# Fitting a minibinder to a helical face of GrpE

The target, GrpE from Candidatus Giovannonibacteria: MADDDEELIEELETEDTEMEEVDVEEAALEKIKKLKEKLKSVEREKSEYLAGWQRAKADFINARKDEEKARADFLNYAKEAILRDFLQVADSMELALKAKLPGVGEIYSQMKDIYKTYGVKQIACLGQKFNPVEHEAIAEEEVSEEDKDGVVAEEFQKGWMINDKVLRPAKVKIGVLRK

The starting 70-residue minibinder: SDDDDDDSGSLTPSSVIRKISEALGQPGFMEAFRRFMRALSSASSPEELVAALEEFFRDLEALLAAAEAQ

Modelled complex:
Amino acid sequence: MADDDEELIEELETEDTEMEEVDVEEAALEKIKKLKEKLKSVEREKSEYLAGWQRAKADFINARKDEEKARADFLNYAKEAILRDFLQVADSMELALKAKLPGVGEIYSQMKDIYKTYGVKQIACLGQKFNPVEHEAIAEEEVSEEDKDGVVAEEFQKGWMINDKVLRPAKVKIGVLRK
Amino acid sequence: SDDDDDDSGSLTPSSVIRKISEALGQPGFMEAFRRFMRALSSASSPEELVAALEEFFRDLEALLAAAEAQ
Repeated sequence: MADDDEELIEELETEDTEMEEVDVEEAALEKIKKLKEKLKSVEREKSEYLAGWQRAKADFINARKDEEKARADFLNYAKEAILRDFLQVADSMELALKAKLPGVGEIYSQMKDIYKTYGVKQIACLGQKFNPVEHEAIAEEEVSEEDKDGVVAEEFQKGWMINDKVLRPAKVKIGVLRK
Repeated sequence: SDDDDDDSGSLTPSSVIRKISEALGQPGFMEAFRRFMRALSSASSPEELVAALEEFFRDLEALLAAAEAQ
């Protein structure tokens, strides 16, 4: 038997019964207080584990969603890279048209119609104001007219868009006003 | 670069573009190209992209082989 129980029995033997009952009650209340404090600590620890588990679960779900988005973005990037490579075929047809090779115009027109069906279209640039998103200035020419300052004077390579996104900017010459 | 570079490399970007250019004038090229653009647009995985490319290049080879037989 624990020393606390033996001490309580000894007090009952040396004092009247009323005093011994008070001492036993105080020991029981102290044990109840200790148990309540331990229960509260265990409940706090359980709550902390549950919160940690819920947070870990949420982090995993979010990471999975981020990975799925990254895969979709990579797929779209790959499609655009393939389309960008095929723009070289369009460039060859533009050169053949300049060389006046027979039959190229119809073929190129059909290819452009197919491109258009899938949202691929040429960027307008000649006579437009320079737009650094859609145009790449690779040359400049001096102009004396203010209305030609910053305007595309020549197109060296066709630019292309897919829907609202630039696949390849047009390579252009811009006018620059002499200061 | 010139056309002889393609003999030194089997599947370079320039050799692929030259093969496409040679097939452009062949009967059936536009239909093959149309099928390719549809497959590319509808691809939902990297595997489907690779399959679309492989099918297109097989179509080009078939078109060029038919042209040589004439």

The site was a largely hydrophobic helical surface. Binder helix 1 and the following loop met target F86, Q88, V89 and M93. Helix 2 ran from target I107 past I114 and Y118 to K79, and helix 3 covered target L75, A78 and I82.

Nothing was tested at the bench: all structures and effects on binding were a model's predictions. Mutations were always in the binder, and residues numbered above 70 belong to the target.

## The rim at target F74 and L75

The first mutant combined R38E, S41N, P46M and L63I. R38 had grazed Y118, S41 had touched Y118 and made a backbone hydrogen bond to K79, P46 had brushed L75, and L63 had no lasting contact. Predicted binding was greatly improved, and this became the best design so far.

M46 lay across F74, L75 and A78, E38 and N41 rested on Y118, and I17 gained V89. The hydrogen bond to K79 shifted from position 41 to L40. Methionine's reach over a hydrophobic patch plausibly helped, though no mutation was tested alone.

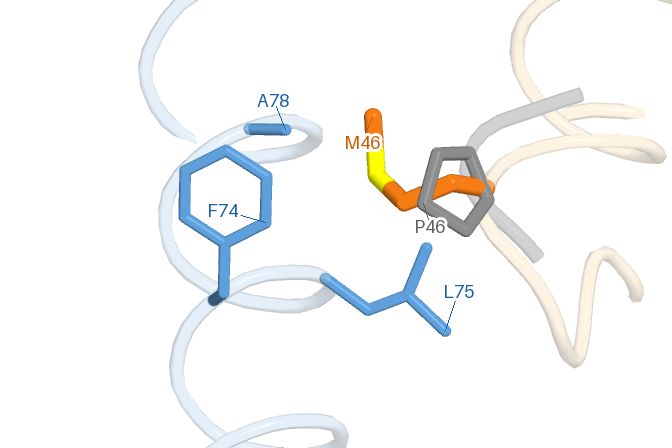
P46M beside target F74, L75 and A78, with the old side chain gray, the new one orange and target residues blue. Only one of the repeated predictions is pictured each time, with dashes for its possible hydrogen bonds; a bond that most other predictions lack is treated as absent in the text.

Next came E38K, L40D, A43W and M46L. E38 had touched Y118, and M46 the F74 patch. L40 had sat against K79, I82 and L83 and, like A43, made a backbone hydrogen bond to K79. These mutations produced much weaker predicted binding. The model found no reliable placement; burying aspartate at position 40 was one likely cost.

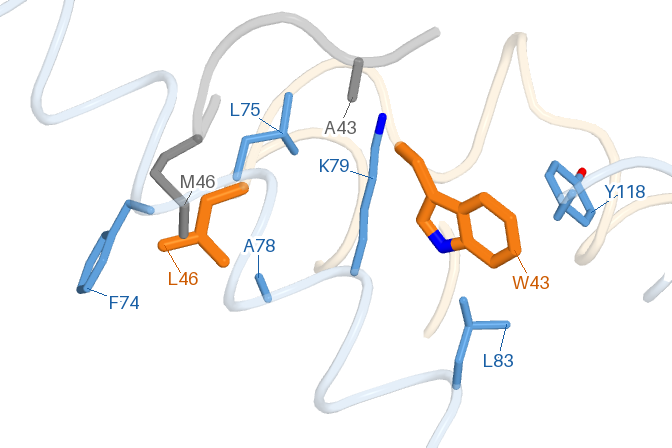
M46L and A43W with target F74, L75, A78 and K79.

F36L, S45D and M46K changed residues that had contacted I82 and F86, grazed L75, and covered the F74 patch, respectively. Against the best design so far, the set was predicted to underperform badly. L36 kept only F86, D45 still grazed L75, and K46 scarcely reached F74 and L75. L40 also lost packing against K79 and L83, and I17 lost V89. Thinner hydrophobic coverage probably explained the decline.

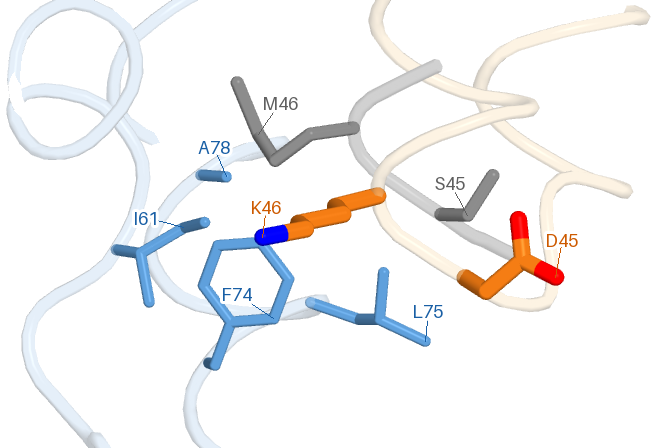
M46K and S45D with target F74, L75 and A78.

## The center, around target F86 and I114

M37G, E38S and L53V shortened three side chains. M37 had nestled among L83, I114, Y115 and Y118, while E38 had met Y118 and L53 had met I82. Computed binding was severely impaired, with no dependable pose. Glycine probably left a central hollow unfilled and may also have loosened helix 2.

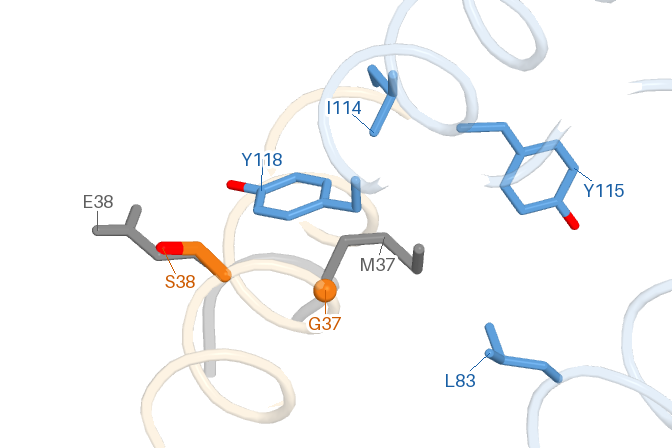
M37G and E38S laid onto the earlier design's pose, with target L83, I114, Y115 and Y118.

R34E, A43R and F56L altered a contact with I114, a loop residue hydrogen-bonded to K79, and a ring against F86. The predicted result was far weaker binding. The complex was too uncertain to supply contacts, though losing aromatic packing at F86 may have contributed.

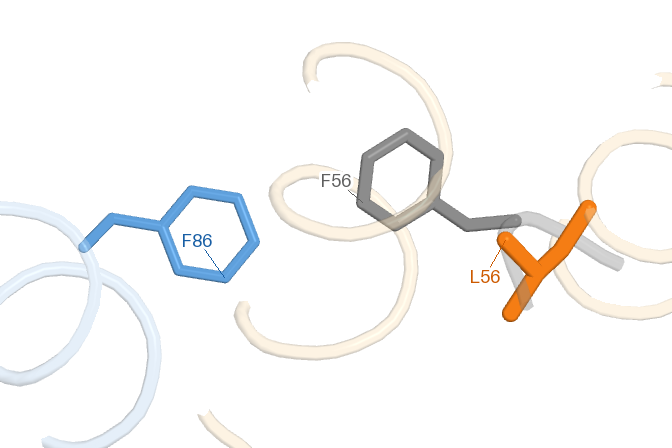
F56L laid onto the earlier design's pose, beside target F86.

In the F29W, R34F and F36M mutant, the replaced residues had touched M111, I114, and the I82–F86 pair, respectively. It was predicted to fall far short of the best design so far. W29 met V89, M93 and I107 instead of M111, F34 kept I114, M36 held only F86, and I17 lost V89. The larger tryptophan may have disturbed the fit despite finding new partners.

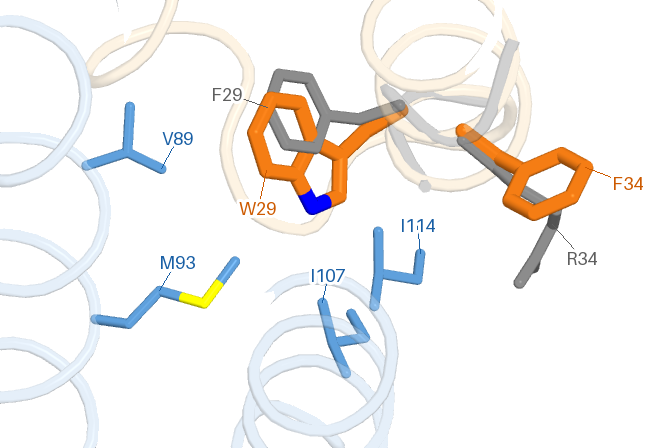
F29W and R34F with target V89, M93, I107 and I114, the old binder laid onto the new pose.

## From target V89 across to Y118

I17R, R34V and N41Y replaced side chains resting on V89, I114 and Y118, respectively. Modelled binding was impaired. R17 lay against Q88 and hydrogen-bonded to it, while V34 and Y41 kept the existing partners. An exposed hydrogen bond competes with water, so it may not have repaid the lost hydrophobic contact.

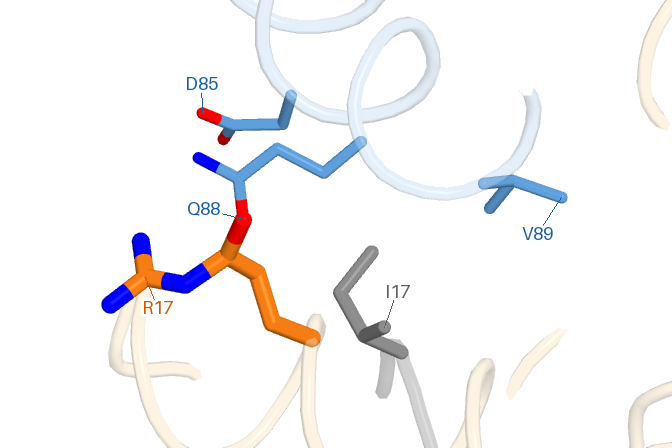
I17R with target D85, Q88 and V89.

F36H, M37S and E38L changed consecutive residues: F36 had covered I82 and F86, M37 had filled the central hollow, and E38 had met Y118. They produced much weaker computed binding. No trustworthy pose emerged, but smaller, more polar residues at 36 and 37 probably suited this oily surface poorly.

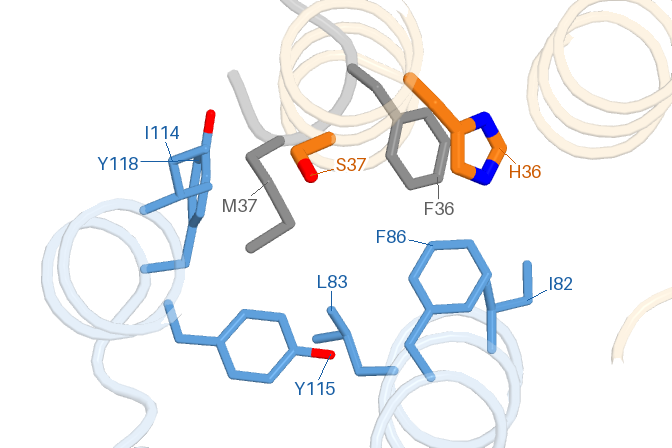
M37S and F36H with target I82, L83, F86, I114, Y115 and Y118.

I17P, L24F, R34Y and L53K changed the partners of V89, M93, I114 and I82, respectively. The set trailed the best design so far by a wide predicted margin. F24 spread over M93, V104, I107 and Y108, and Y34 kept I114, but P17 only brushed Q88 and K53 hardly reached I82 and D85. Proline within a helix and a charge beside I82 likely outweighed any gain.

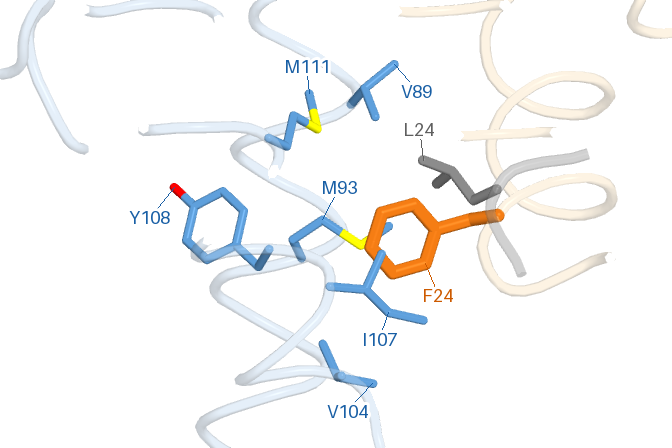
L24F with target M93, V104, I107 and Y108.

Another mutant carried I17F, M37R, S45V and F56L. I17 had touched V89, M37 the central hollow and F56 the F86 ring, while S45 had skimmed L75. Predicted binding was greatly impaired, and the binder could not be placed reliably. Arginine, like glycine and serine, may have been a poor substitute for hydrophobic M37, although F56L had also appeared in an earlier setback.

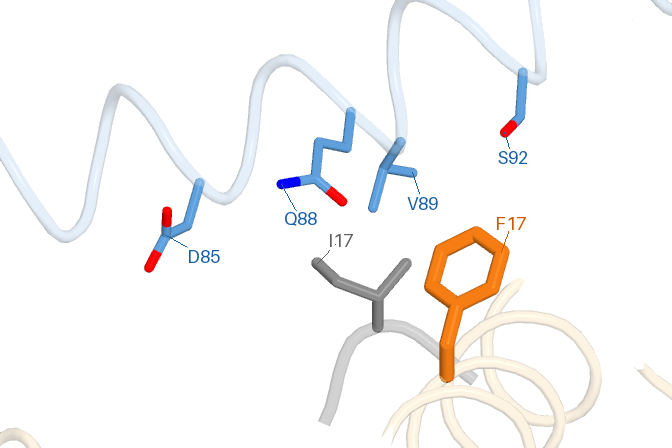
I17F laid onto the earlier design's pose, with target D85, Q88, V89 and S92.

## The flanks at target A78 and M111

S44N, S45L and L49R replaced two loop serines that had grazed L75 and a leucine seated among L75, A78, K79 and I82. The model returned much weaker binding and no credible pose. Arginine plausibly crowded the leucine's seat and brought positive charge near K79.

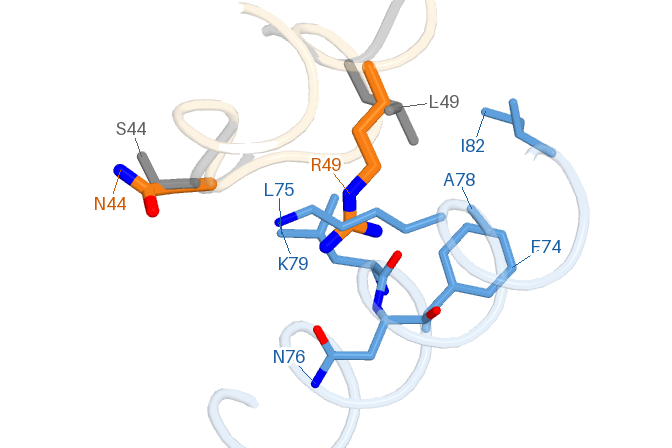
L49R and S44N laid onto the earlier design's pose, with target L75, A78, K79 and I82.

F29N, F33L, E38R and L40M followed. F29 had touched M111, and F33 had spanned F86, M111, I114 and Y115. E38 had met Y118, and L40 had lain against K79, I82 and L83. The mutant was predicted to underperform the best design so far.

N29 made no lasting contact, L33 lost Y115, and R38 only skimmed Y118. M40 preserved the leucine's contacts, and M30 gained I114. Removing two aromatic rings was a likely cost.

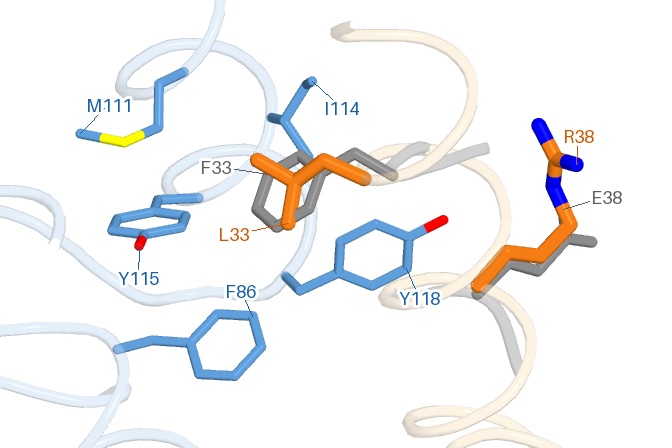
F33L and E38R with target F86, M111, I114, Y115 and Y118.

I20M, M30V and E38Y came next. I20 had contacted F86 and V89, M30 had covered I107 and Q110, and E38 had rested on Y118. Predicted binding was greatly improved, making this the best design so far.

M20 kept both partners, V30 kept only Q110, and Y38 just brushed Y118. Elsewhere, I17 lost V89, F33 lost F86 and F36 lost I82. These contacts did not explain the gain.

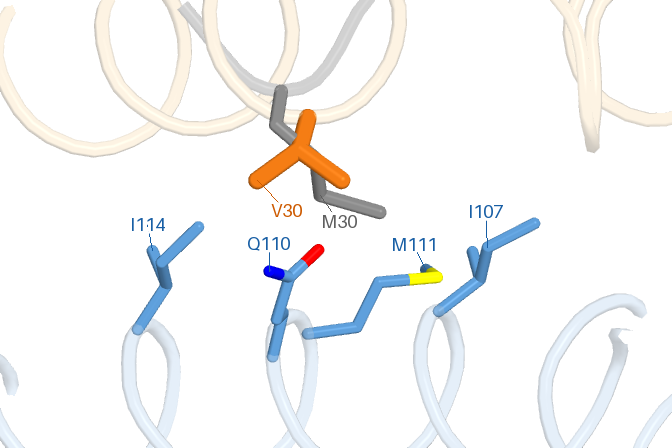
M30V with target I107, Q110, M111 and I114.

On that new background came V16Q, F33Y, Y38M and L49D. V16 had touched F86, F33 had met M111, I114 and Y115, Y38 had grazed Y118, and L49 had occupied its seat beside A78. The mutations produced far weaker expected binding. With no reliable pose, the cause was uncertain, but polar groups at three hydrophobic contacts were reasonable suspects.

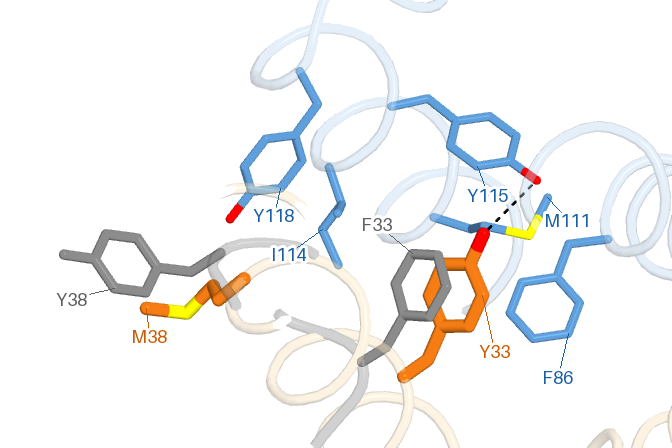
F33Y and Y38M with target M111, I114, Y115 and Y118.

F29L, N41I and L49W were also tried together. F29 had touched M111, and L49 had met L75, A78, K79 and I82. N41 had rested on Y118 and, in this background, made a backbone hydrogen bond to K79. The set was predicted to stand far below the best design so far, and its placement was unresolved. Tryptophan may have been too bulky for position 49.

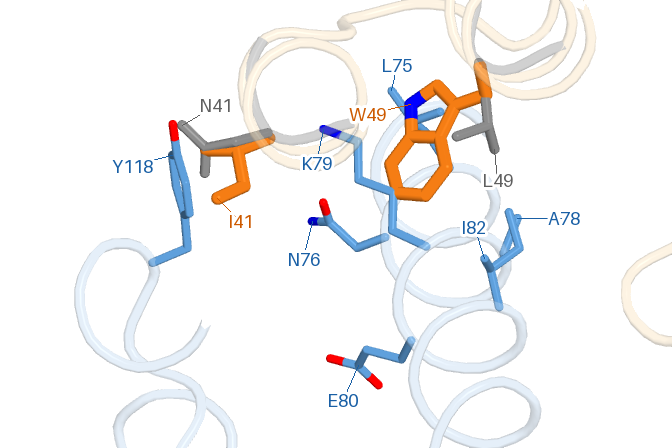
L49W and N41I laid onto the earlier design's pose, with target L75, A78, K79, I82 and Y118.

## The whole interface

The best design overall carried I20M, M30V, R38Y, S41N, P46M and L63I. It was predicted to bind far better than the start, with a confidently modelled interface.

Its sequence: SDDDDDDSGSLTPSSVIRKMSEALGQPGFVEAFRRFMYALNSASSMEELVAALEEFFRDLEAILAAAEAQ

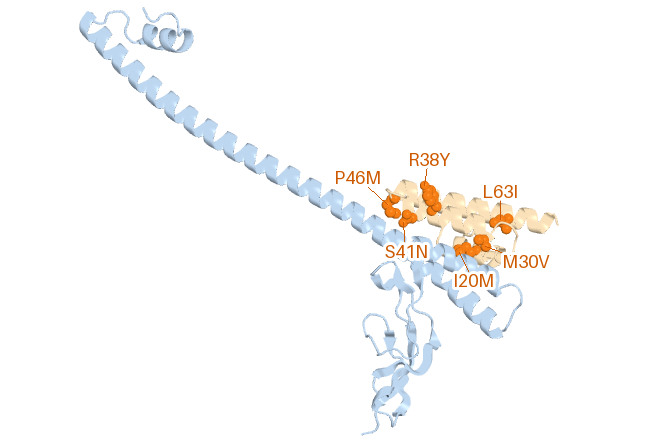
The final complex, with the target pale blue, the binder pale orange and side chains differing from the start as orange spheres.

The predictions favored a continuous, well-fitted hydrophobic face. At its center, binder M37 filled the hollow among target L83, I114, Y115 and Y118. Binder phenylalanines 29 and 33 covered M111, while 36 and 56 joined V16, I17 and M20 around F86. Leucines 40, 49 and 53 and the long, nonpolar M46 covered the stretch from F74 to L83, and backbone hydrogen bonds from positions 40, 41 and 43 held K79. Position 38, at the edge, differed in chemistry between the two improved designs.

The predictions disfavored mutants that put charged or polar groups into hydrophobic contacts, shrank the central side chains, placed tryptophan at 29 or 49, or introduced proline into helix 1. Because mutations always came in groups, each preference remained an inference.